# Reading a minibinder interface on a DUF1993 protein

The target is a DUF1993 domain-containing protein from Alphaproteobacteria, possibly a single domain of it, and the binder is a 78-residue minibinder.

Target sequence: MTVSFFDLGVPTFLQTVRSVGVCLDKATVHCRETGTDPDELVSARLFPDMAPFFFQIECIDNYSVWGLDAIRGSVFNPPDLVGPVPFRALQARISGTEAALTNLTPEEVNAWSGKKLDMQIHTDPQKTAFVAETYLLSFLLPNFYFHAVTAYDILRAQGVPIGKRDFEGQLRSNIR

Starting binder: DDDDDNDDTYRGAKRRAVRNAFQKQHGVDPTSPSAASNPKAALFRSTSISSLSPEALTELLEELGLGKYISKILFFFF

Predicted starting complex, target first:
């Protein structure tokens, strides 16, 4: 009938988080095949004043897991930047994001539907008024996809043989 | 002056965020006359912020005594 708040958020994030995981795995295969160290990818970036790859991975977690968690307290305050880590730790970060999203239940998440939020999302003292749905659709998802696509593009620009279908991932058909 | 809050959306927003963090942390507007002799306020006023890389902005924020704001500012703009 209608799409639930859970269905808008959690499976939507999961589809892309899993695809990013696949892209990271393909990056390690590529590095092995070319005799390069995957840790060289960690600080790669598309342009000198853009954020490096590890930052993109942290933000995928921030704007999905921590973004949804913020609904409870109306404060978007993800963990502090960890900084550059080995590529294997970035894979673990994405696996952790997937696990955390999988642990969210429809019961809890759907209870947030329509919740009015007065969100603190900047260093600016001004709060931003949302309902849970507009927070998800206009703040979380745009930022999440910005970083997920940037992560994909950094790997692609480094020569990792990934394409649009790797990023698209598994479509959410209603087949049991 | 790129710090006048002219609505060059990309250029002004980073500077405003740093200015706001400075006011929260130090209790003074770094652009006000009362901050004229403040060395950190002088550093803020003399630095072009809009085009800084994440690393250059991190270095500036540390020099301004704004270390606790680094992650939040970077996550918002990058």
């Amino acid at each position: 009938m209608t799409v639930s708040f859970f269905d808008l958020g959690v499976p939507t994030f999961l589809q892309t988080v899993r695809s990013v995981g696949v892209c990271l795995d393909k990056a390690t295969v590529h590095c092995r095949e070319t005799g390069t160290d995957p840790d060289e990818l960690v600080s790669a970036r598309l342009f000198p004043d853009m954020a490096p790859f590890f930052f993109q991975i942290e933000c995928i977690d921030n704007y999905s897991v921590w973004g949804l968690d913020a609904i409870r307290g109306s404060v978007f305050n993800p963990p502090d930047l960890v900084g550059p880590v080995p590529f294997r730790a970035l894979q673990a970060r994405i696996s952790g994001t997937e696990a955390a999203l999988t642990n969210l239940t429809p019961e809890e998440v759907n209870a947030w539907s329509g919740k009015k939020l007065d969100m603190q999302i900047h260093t600016d003292p001004q709060k931003t008024a949302f309902v849970a749905e507009t927070y998800l659709l206009s703040f979380l998802l745009p930022n999440f996809y910005f970083h997920a696509v940037t992560a994909y593009d950094i790997l692609r620009a480094q020569g990792v043989p990934i394409g649009k279908r790797d990023f698209e991932g598994q479509l959410r058909s209603n087949i049991r | 002056d790129d710090d006048d809050d002219n609505d060059d959306t990309y250029r002004g927003a980073k500077r405003r965020a740093v200015r706001n963090a400075f006011q929260k942390q130090h209790g003074v507007d770094p652009t006000s006359p009362s901050a004229a002799s403040n060395p950190k306020a002088a550093l803020f006023r003399s630095t072009s912020i809009s085009s800084l890389s994440p690393e250059a902005l991190t270095e500036l924020l540390e020099e301004l005594g704004l270390g606790k704001y680094i992650s939040k500012i970077l996550f918002f703009f990058f």

The site on the target combines helical residues, including F55, C59 and Y63, with loops carrying R45, D49 to P52, N77 to L81, H122 and T123. Every structure and outcome here is computed, with nothing measured at the bench. Each candidate adds mutations to the working design, the best so far, and is compared with it.

## 1. Binder positions 20 and 73

Q: Should N20→E together with I73→A be avoided?

A: Yes, predicted binding drops sharply. Binder N20, in helix 1, only grazes target D124 and P125, while I73, in helix 4, rests against target T123. Neither replacement keeps a steady contact. The pose shifts, and binder S71 loses its hold on target D80 and L81, although K72 gains a salt bridge to target D124. Either mutation could be responsible.

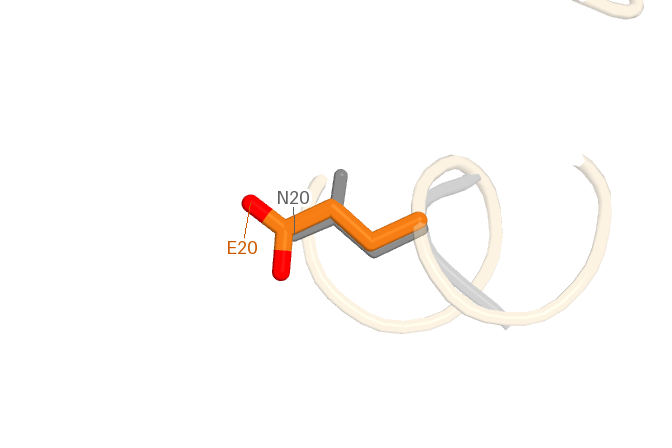
N20→E, with the old binder laid onto the new pose and no target residue near enough to draw; close-ups show old side chains gray, new ones orange and target residues blue. These views use one predicted model apiece and draw its polar contacts as dashes; the text follows the consensus of the predictions, so the two can differ.

## 2. Binder positions 17 and 55

Q: Do A17→D and E55→L together leave binding increased, decreased or unchanged?

A: Greatly decreased, by prediction, and the binder can no longer be placed reliably. Binder A17, in helix 1, only brushes target T123, but E55, in helix 3, forms a salt bridge with target R45. Leucine cannot pair with that charge, a plausible cause that this double mutant does not isolate.

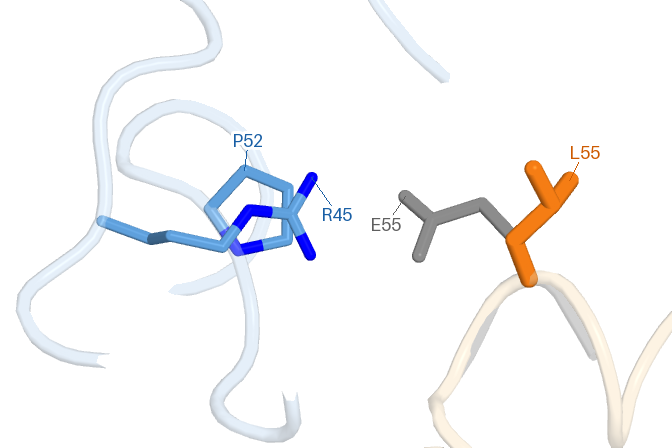
E55→L laid onto the earlier pose, beside target R45 and P52.

## 3. Binder position 71

Q: S71→H would impair recognition of the target. True?

A: True, predicted recognition is badly impaired. Binder S71, in helix 4, sits against target D80 and hydrogen-bonds to the backbone of target L81. With histidine, no trustworthy pose emerges. A ring may be too bulky for such a close approach to the loop.

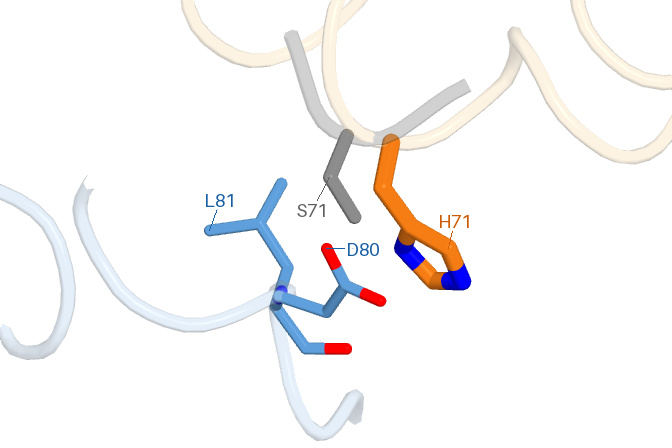
S71→H beside target D80 and L81.

## 4. Binder positions 54 and 69

Q: Could P54→F with Y69→W weaken the interaction?

A: Unlikely; its predicted strength stays similar. In binder helix 3, P54 lies against target D49, M50 and A51, whereas phenylalanine reaches target A51, P52 and F55. Binder position 69, in helix 4, skims target T123 with either ring. The larger side chains seem to exchange contacts without net benefit, and neither is kept.

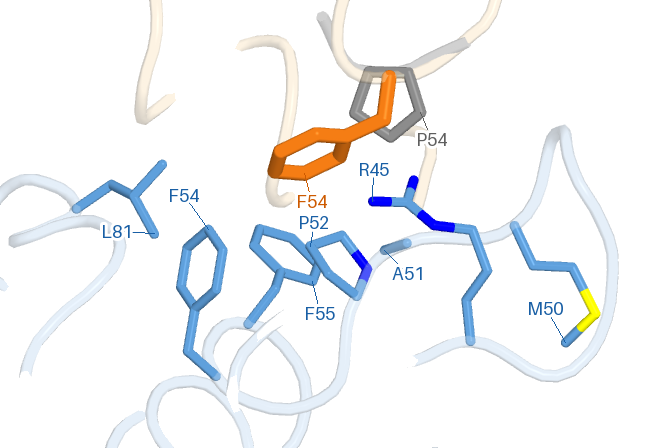
P54→F among target residues including M50, A51, P52 and F55.

## 5. Binder positions 17 and 76

Q: What happens when the binder carries A17→N and F76→L?

A: Predicted binding deteriorates sharply. Binder F76, in helix 4, leans on target H122, but leucine finds no steady partner, and neither does N17. Binder I73 also leaves target T123, and binder F75 leaves target D80. Losing the H122 contact may matter, though the two mutations cannot be separated.

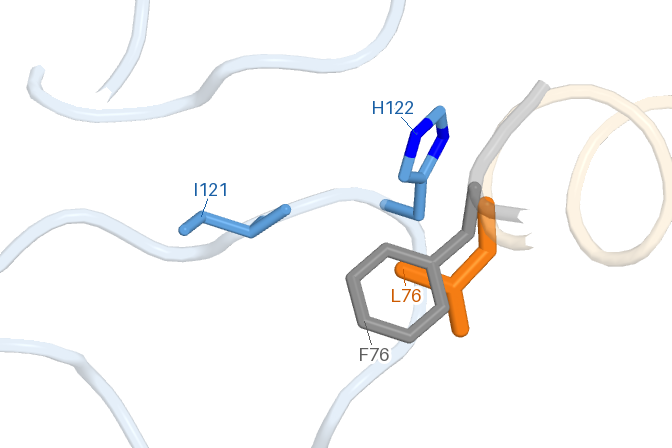
F76→L beside target I121 and H122.

## 6. Binder position 78

Q: Is the F78→S variant affinity-enhancing, affinity-reducing or neutral?

A: Strongly affinity-reducing in the prediction, with no dependable pose. F78, the binder's last residue, packs against target F55. Serine is small and polar, so it probably cannot replace the nonpolar surface that one ring offers another.

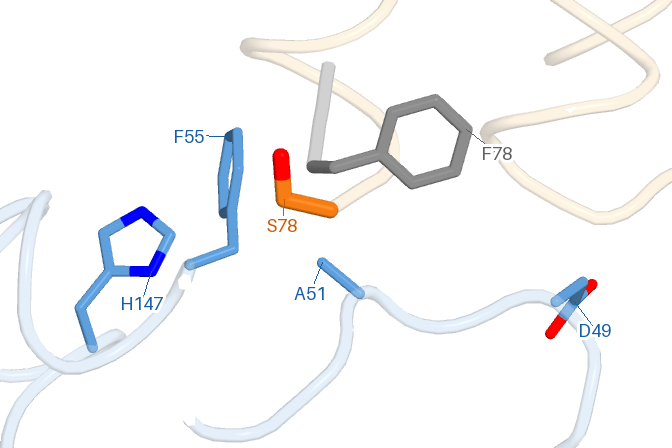
F78→S near target D49, A51, F55 and H147.

## 7. Binder position 74

Q: Should L74→N be avoided?

A: Yes, predicted binding falls steeply, and the binder's placement becomes uncertain. Binder L74, in helix 4, also presses against target F55. Asparagine is similar in size but polar, which suggests that this ring needs a hydrophobic neighbor.

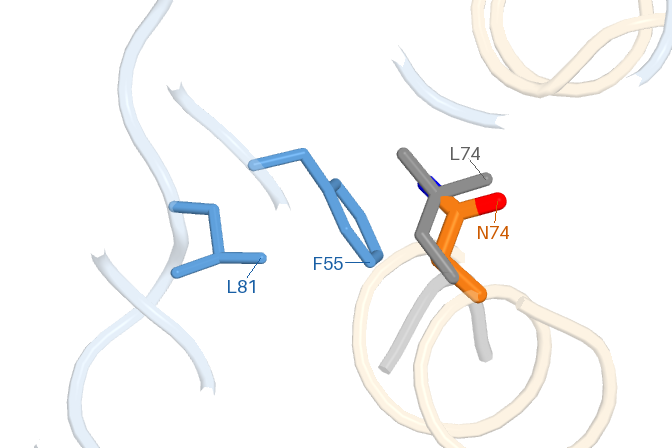
L74→N beside target F55 and L81.

## 8. Binder position 53

Q: How does S53→T affect binding: increased, decreased or unchanged?

A: Essentially unchanged, as computed. This binder loop residue touches target D49 as either serine or threonine, and binder Y69 now settles against target T123. The extra methyl group appears tolerated without being useful, so the working design keeps serine.

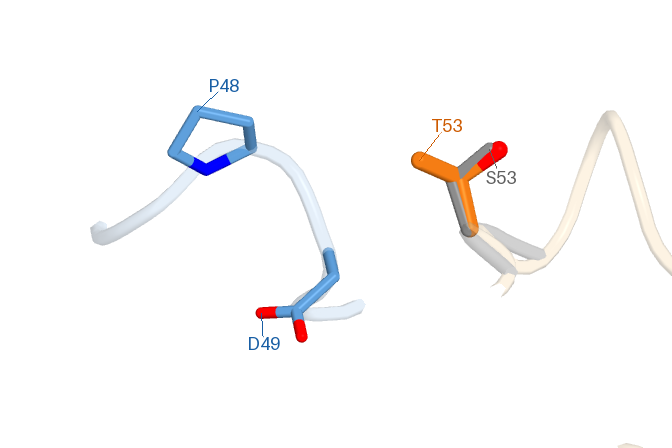
S53→T beside target P48 and D49.

## 9. Binder position 55

Q: E55→Q would impair recognition of the target. True?

A: True, predicted recognition suffers severely, and no convincing pose remains. Glutamine has nearly the shape of glutamate but lacks the charge for a salt bridge with target R45. Together with candidate 2, this single mutation points to the negative charge as what matters here.

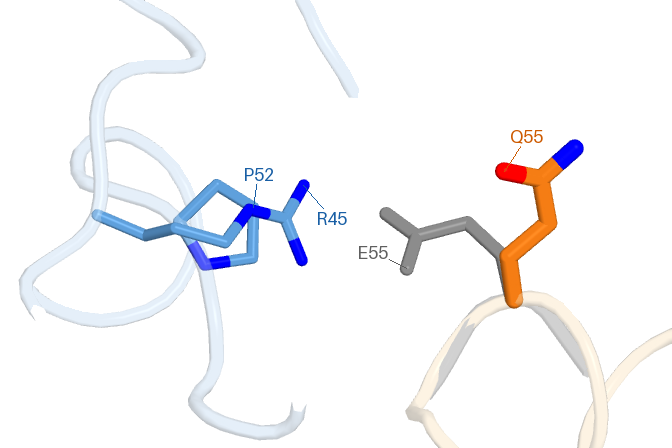
E55→Q laid onto the earlier pose, beside target R45 and P52.

## 10. Binder position 24

Q: Could K24→L weaken the interaction?

A: Unlikely; it is expected to stay about the same. Binder K24, in helix 1, hydrogen-bonds to the backbone of target T123, which leucine merely grazes. That bond therefore seems dispensable, perhaps because water can satisfy these polar groups about as well. With no gain, lysine stays.

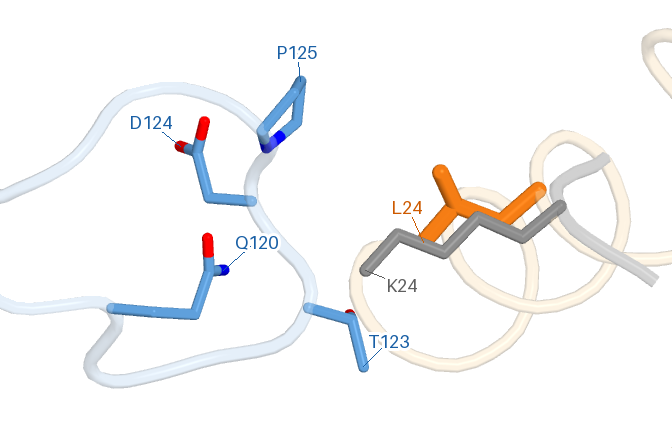
K24→L near target Q120, T123, D124 and P125.

## 11. Binder positions 17 and 71

Q: What happens to binding with A17→I and S71→R?

A: It deteriorates greatly in the prediction, leaving no credible pose. Binder A17 has little contact to lose, whereas arginine replaces the compact serine against target D80 and L81. The histidine result makes position 71 the likelier culprit, but isoleucine may contribute.

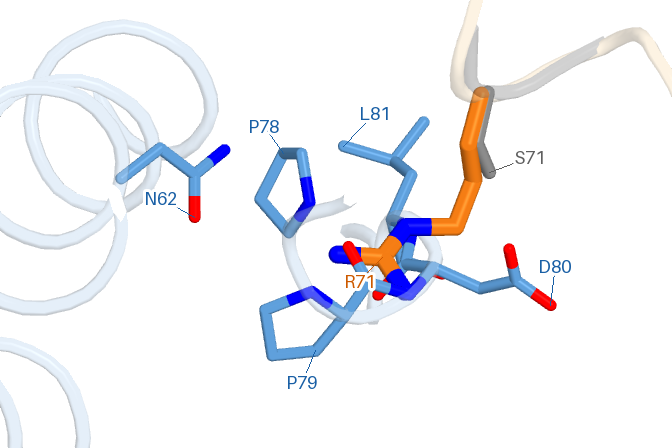
S71→R laid onto the earlier pose, near target N62 and P78 to L81.

## 12. Binder positions 74 and 75

Q: Is the variant with L74→F and F75→V affinity-enhancing, affinity-reducing or neutral?

A: Its predicted affinity is much reduced, and its pose is unreliable. Binder F75, in helix 4, nestles among target F55, C59, P78, D80 and L81, while its backbone hydrogen-bonds to target Y63. Valine probably underfills that space, but the added ring at binder position 74, beside target F55, could also be at fault.

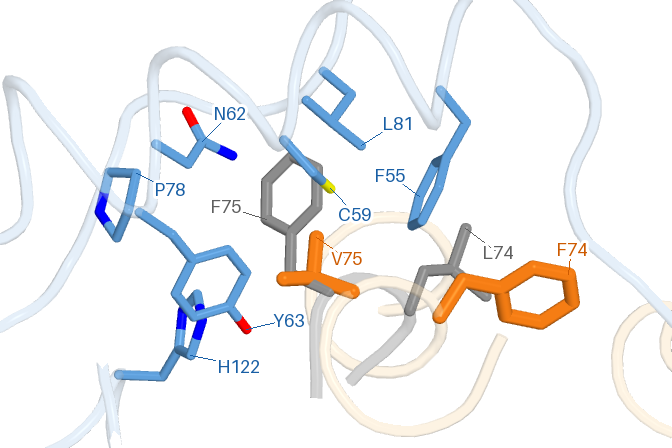
L74→F and F75→V among target residues including F55, C59, Y63, P78 and L81.

## 13. Binder positions 52 and 78

Q: Should L52→M together with F78→Y be avoided?

A: No, the pair boosts predicted binding and becomes the working design. Binder loop residue L52 has no steady target contact, and methionine just reaches target D49. Tyrosine preserves the aromatic packing on target F55 while adding a hydroxyl. These small contact changes do not explain the gain, and neither mutation can take sole credit.

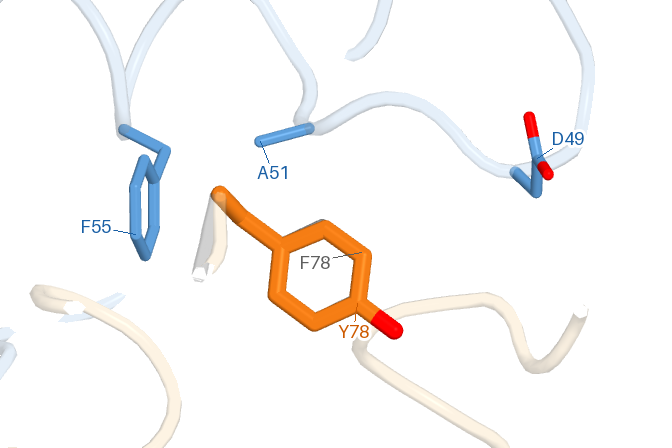
F78→Y beside target D49, A51 and F55.

## 14. Binder position 71

Q: With S71→R alone on the new working design, is binding increased, decreased or unchanged?

A: Predicted binding is greatly decreased. The arginine forms a salt bridge with target D80, hydrogen-bonds to target N77 and the backbone of target P78, and packs against that proline. However, serine's bond to the target L81 backbone disappears, and binder F75 leaves target D80 while gaining target N62 and Y63. Attractive new contacts apparently fail to compensate for a disturbed fit.

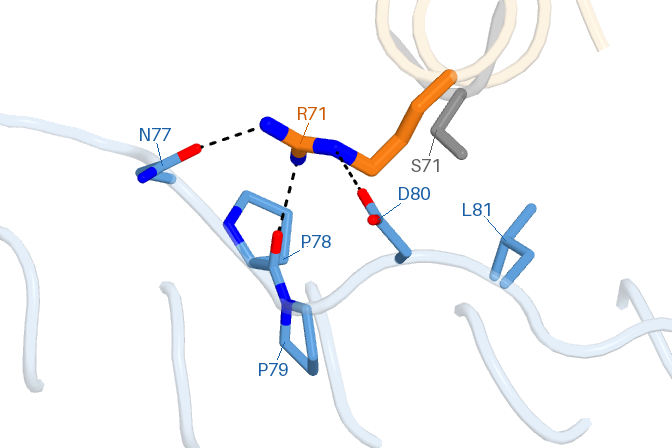
S71→R beside the target loop from N77 to L81.

## 15. Binder position 74

Q: L74→F by itself would impair recognition of the target. True?

A: True, the predicted impairment is large. Phenylalanine keeps leucine's contact with target F55 and adds target L81, but neighboring binder F75 again loses target D80, gaining target N62 and P78. Since asparagine also fares poorly, position 74 seems to need both leucine's hydrophobicity and its shape. This also means that candidate 12 cannot be blamed on valine alone.

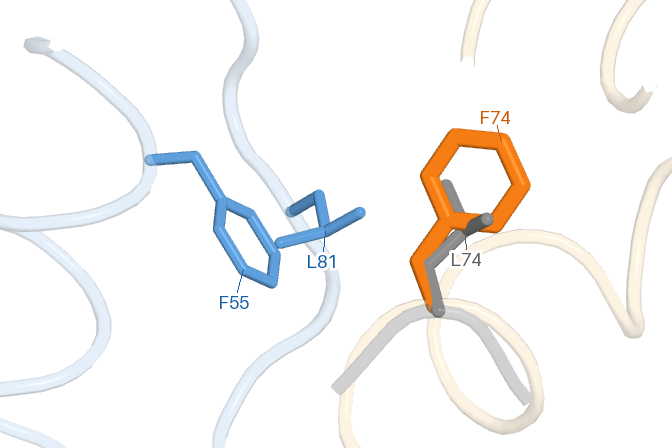
L74→F beside target F55 and L81.

## 16. Binder positions 51 and 71

Q: Could S51→H with S71→D weaken the interaction?

A: Yes, it is predicted to weaken, though less severely than with the other mutations at position 71. Binder loop position 51 only brushes target D49, before and after. Aspartate retains the bond to the target L81 backbone but puts a negative charge near target D80, and binder F75 again loses its D80 contact. Repulsion is a reasonable explanation, although histidine's share is unknown.

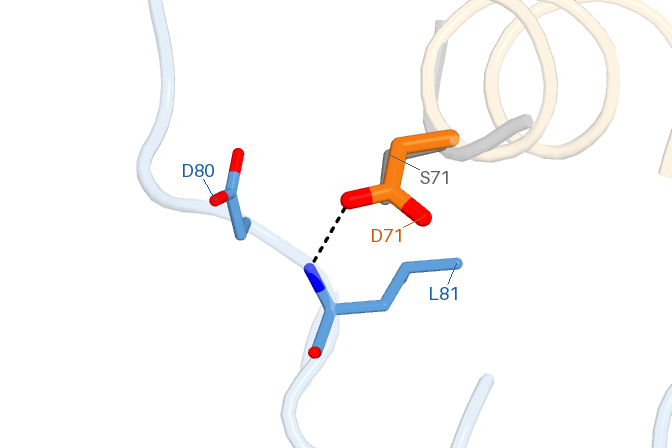
S71→D beside target D80 and L81.

## 17. Binder position 76

Q: What happens when the binder carries F76→E?

A: Predicted binding improves, and this mutation joins the working design. Binder F76 rests on target I121 and H122. Glutamate gives up I121, stays against H122, and hydrogen-bonds to both the backbone and side chain of target T123. Binder K72 also gains a hydrogen bond to target N77. This loop appears to reward a polar partner, something the leucine in candidate 5 cannot supply.

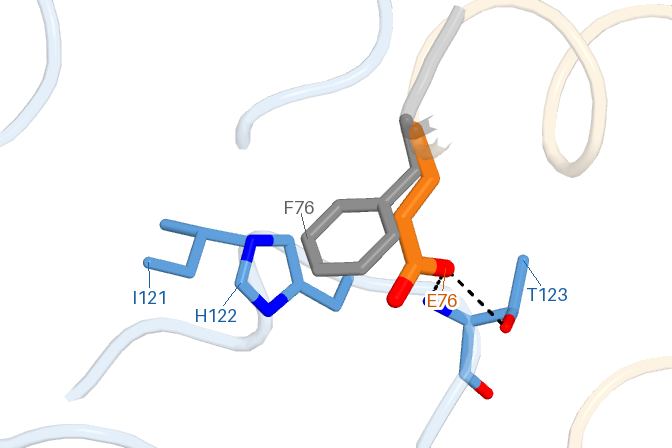
F76→E beside target I121, H122 and T123.

## What this target wants

The best design overall is candidate 17, carrying L52→M, F76→E and F78→Y. It is predicted to bind far better than the starting binder, and its interface is modelled with confidence.

Final binder: DDDDDNDDTYRGAKRRAVRNAFQKQHGVDPTSPSAASNPKAALFRSTSISSMSPEALTELLEELGLGKYISKILFEFY

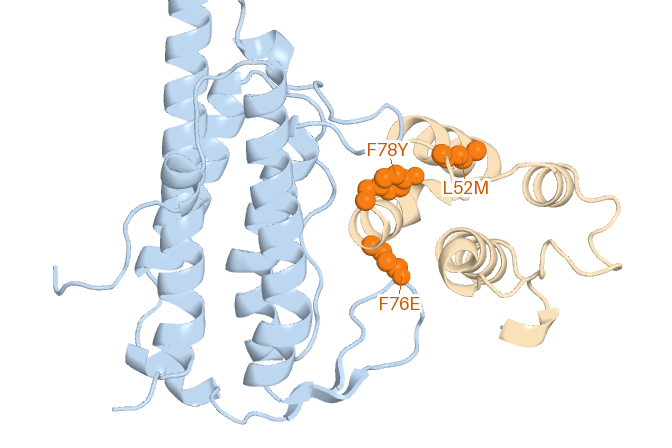
The whole final complex, with the target pale blue, the binder pale orange and side chains that differ from the start as orange spheres.

The predictions favor a hydrophobic cluster around target F55, built from binder L74, F75 and an aromatic residue at 78. Leucine outperforms both a polar and a larger replacement at 74. F75 is extensively packed, though never mutated alone, and the benefit of Y78 is seen only alongside M52.

Around that cluster, they favor specific polar partners on the binder: a negative charge at 55 for target R45, a small neutral serine at 71 for the target L81 backbone, and glutamate at 76 for target T123. Binder positions 24, 53, 54 and 69 tolerate the mutations tried without a clear gain.

They disfavor neutralizing binder E55, putting a small polar residue at 74 or 78, and adding bulk or charge at 71. Extra contacts are no guarantee of better predicted binding, especially when they disturb how binder F75 sits against the target.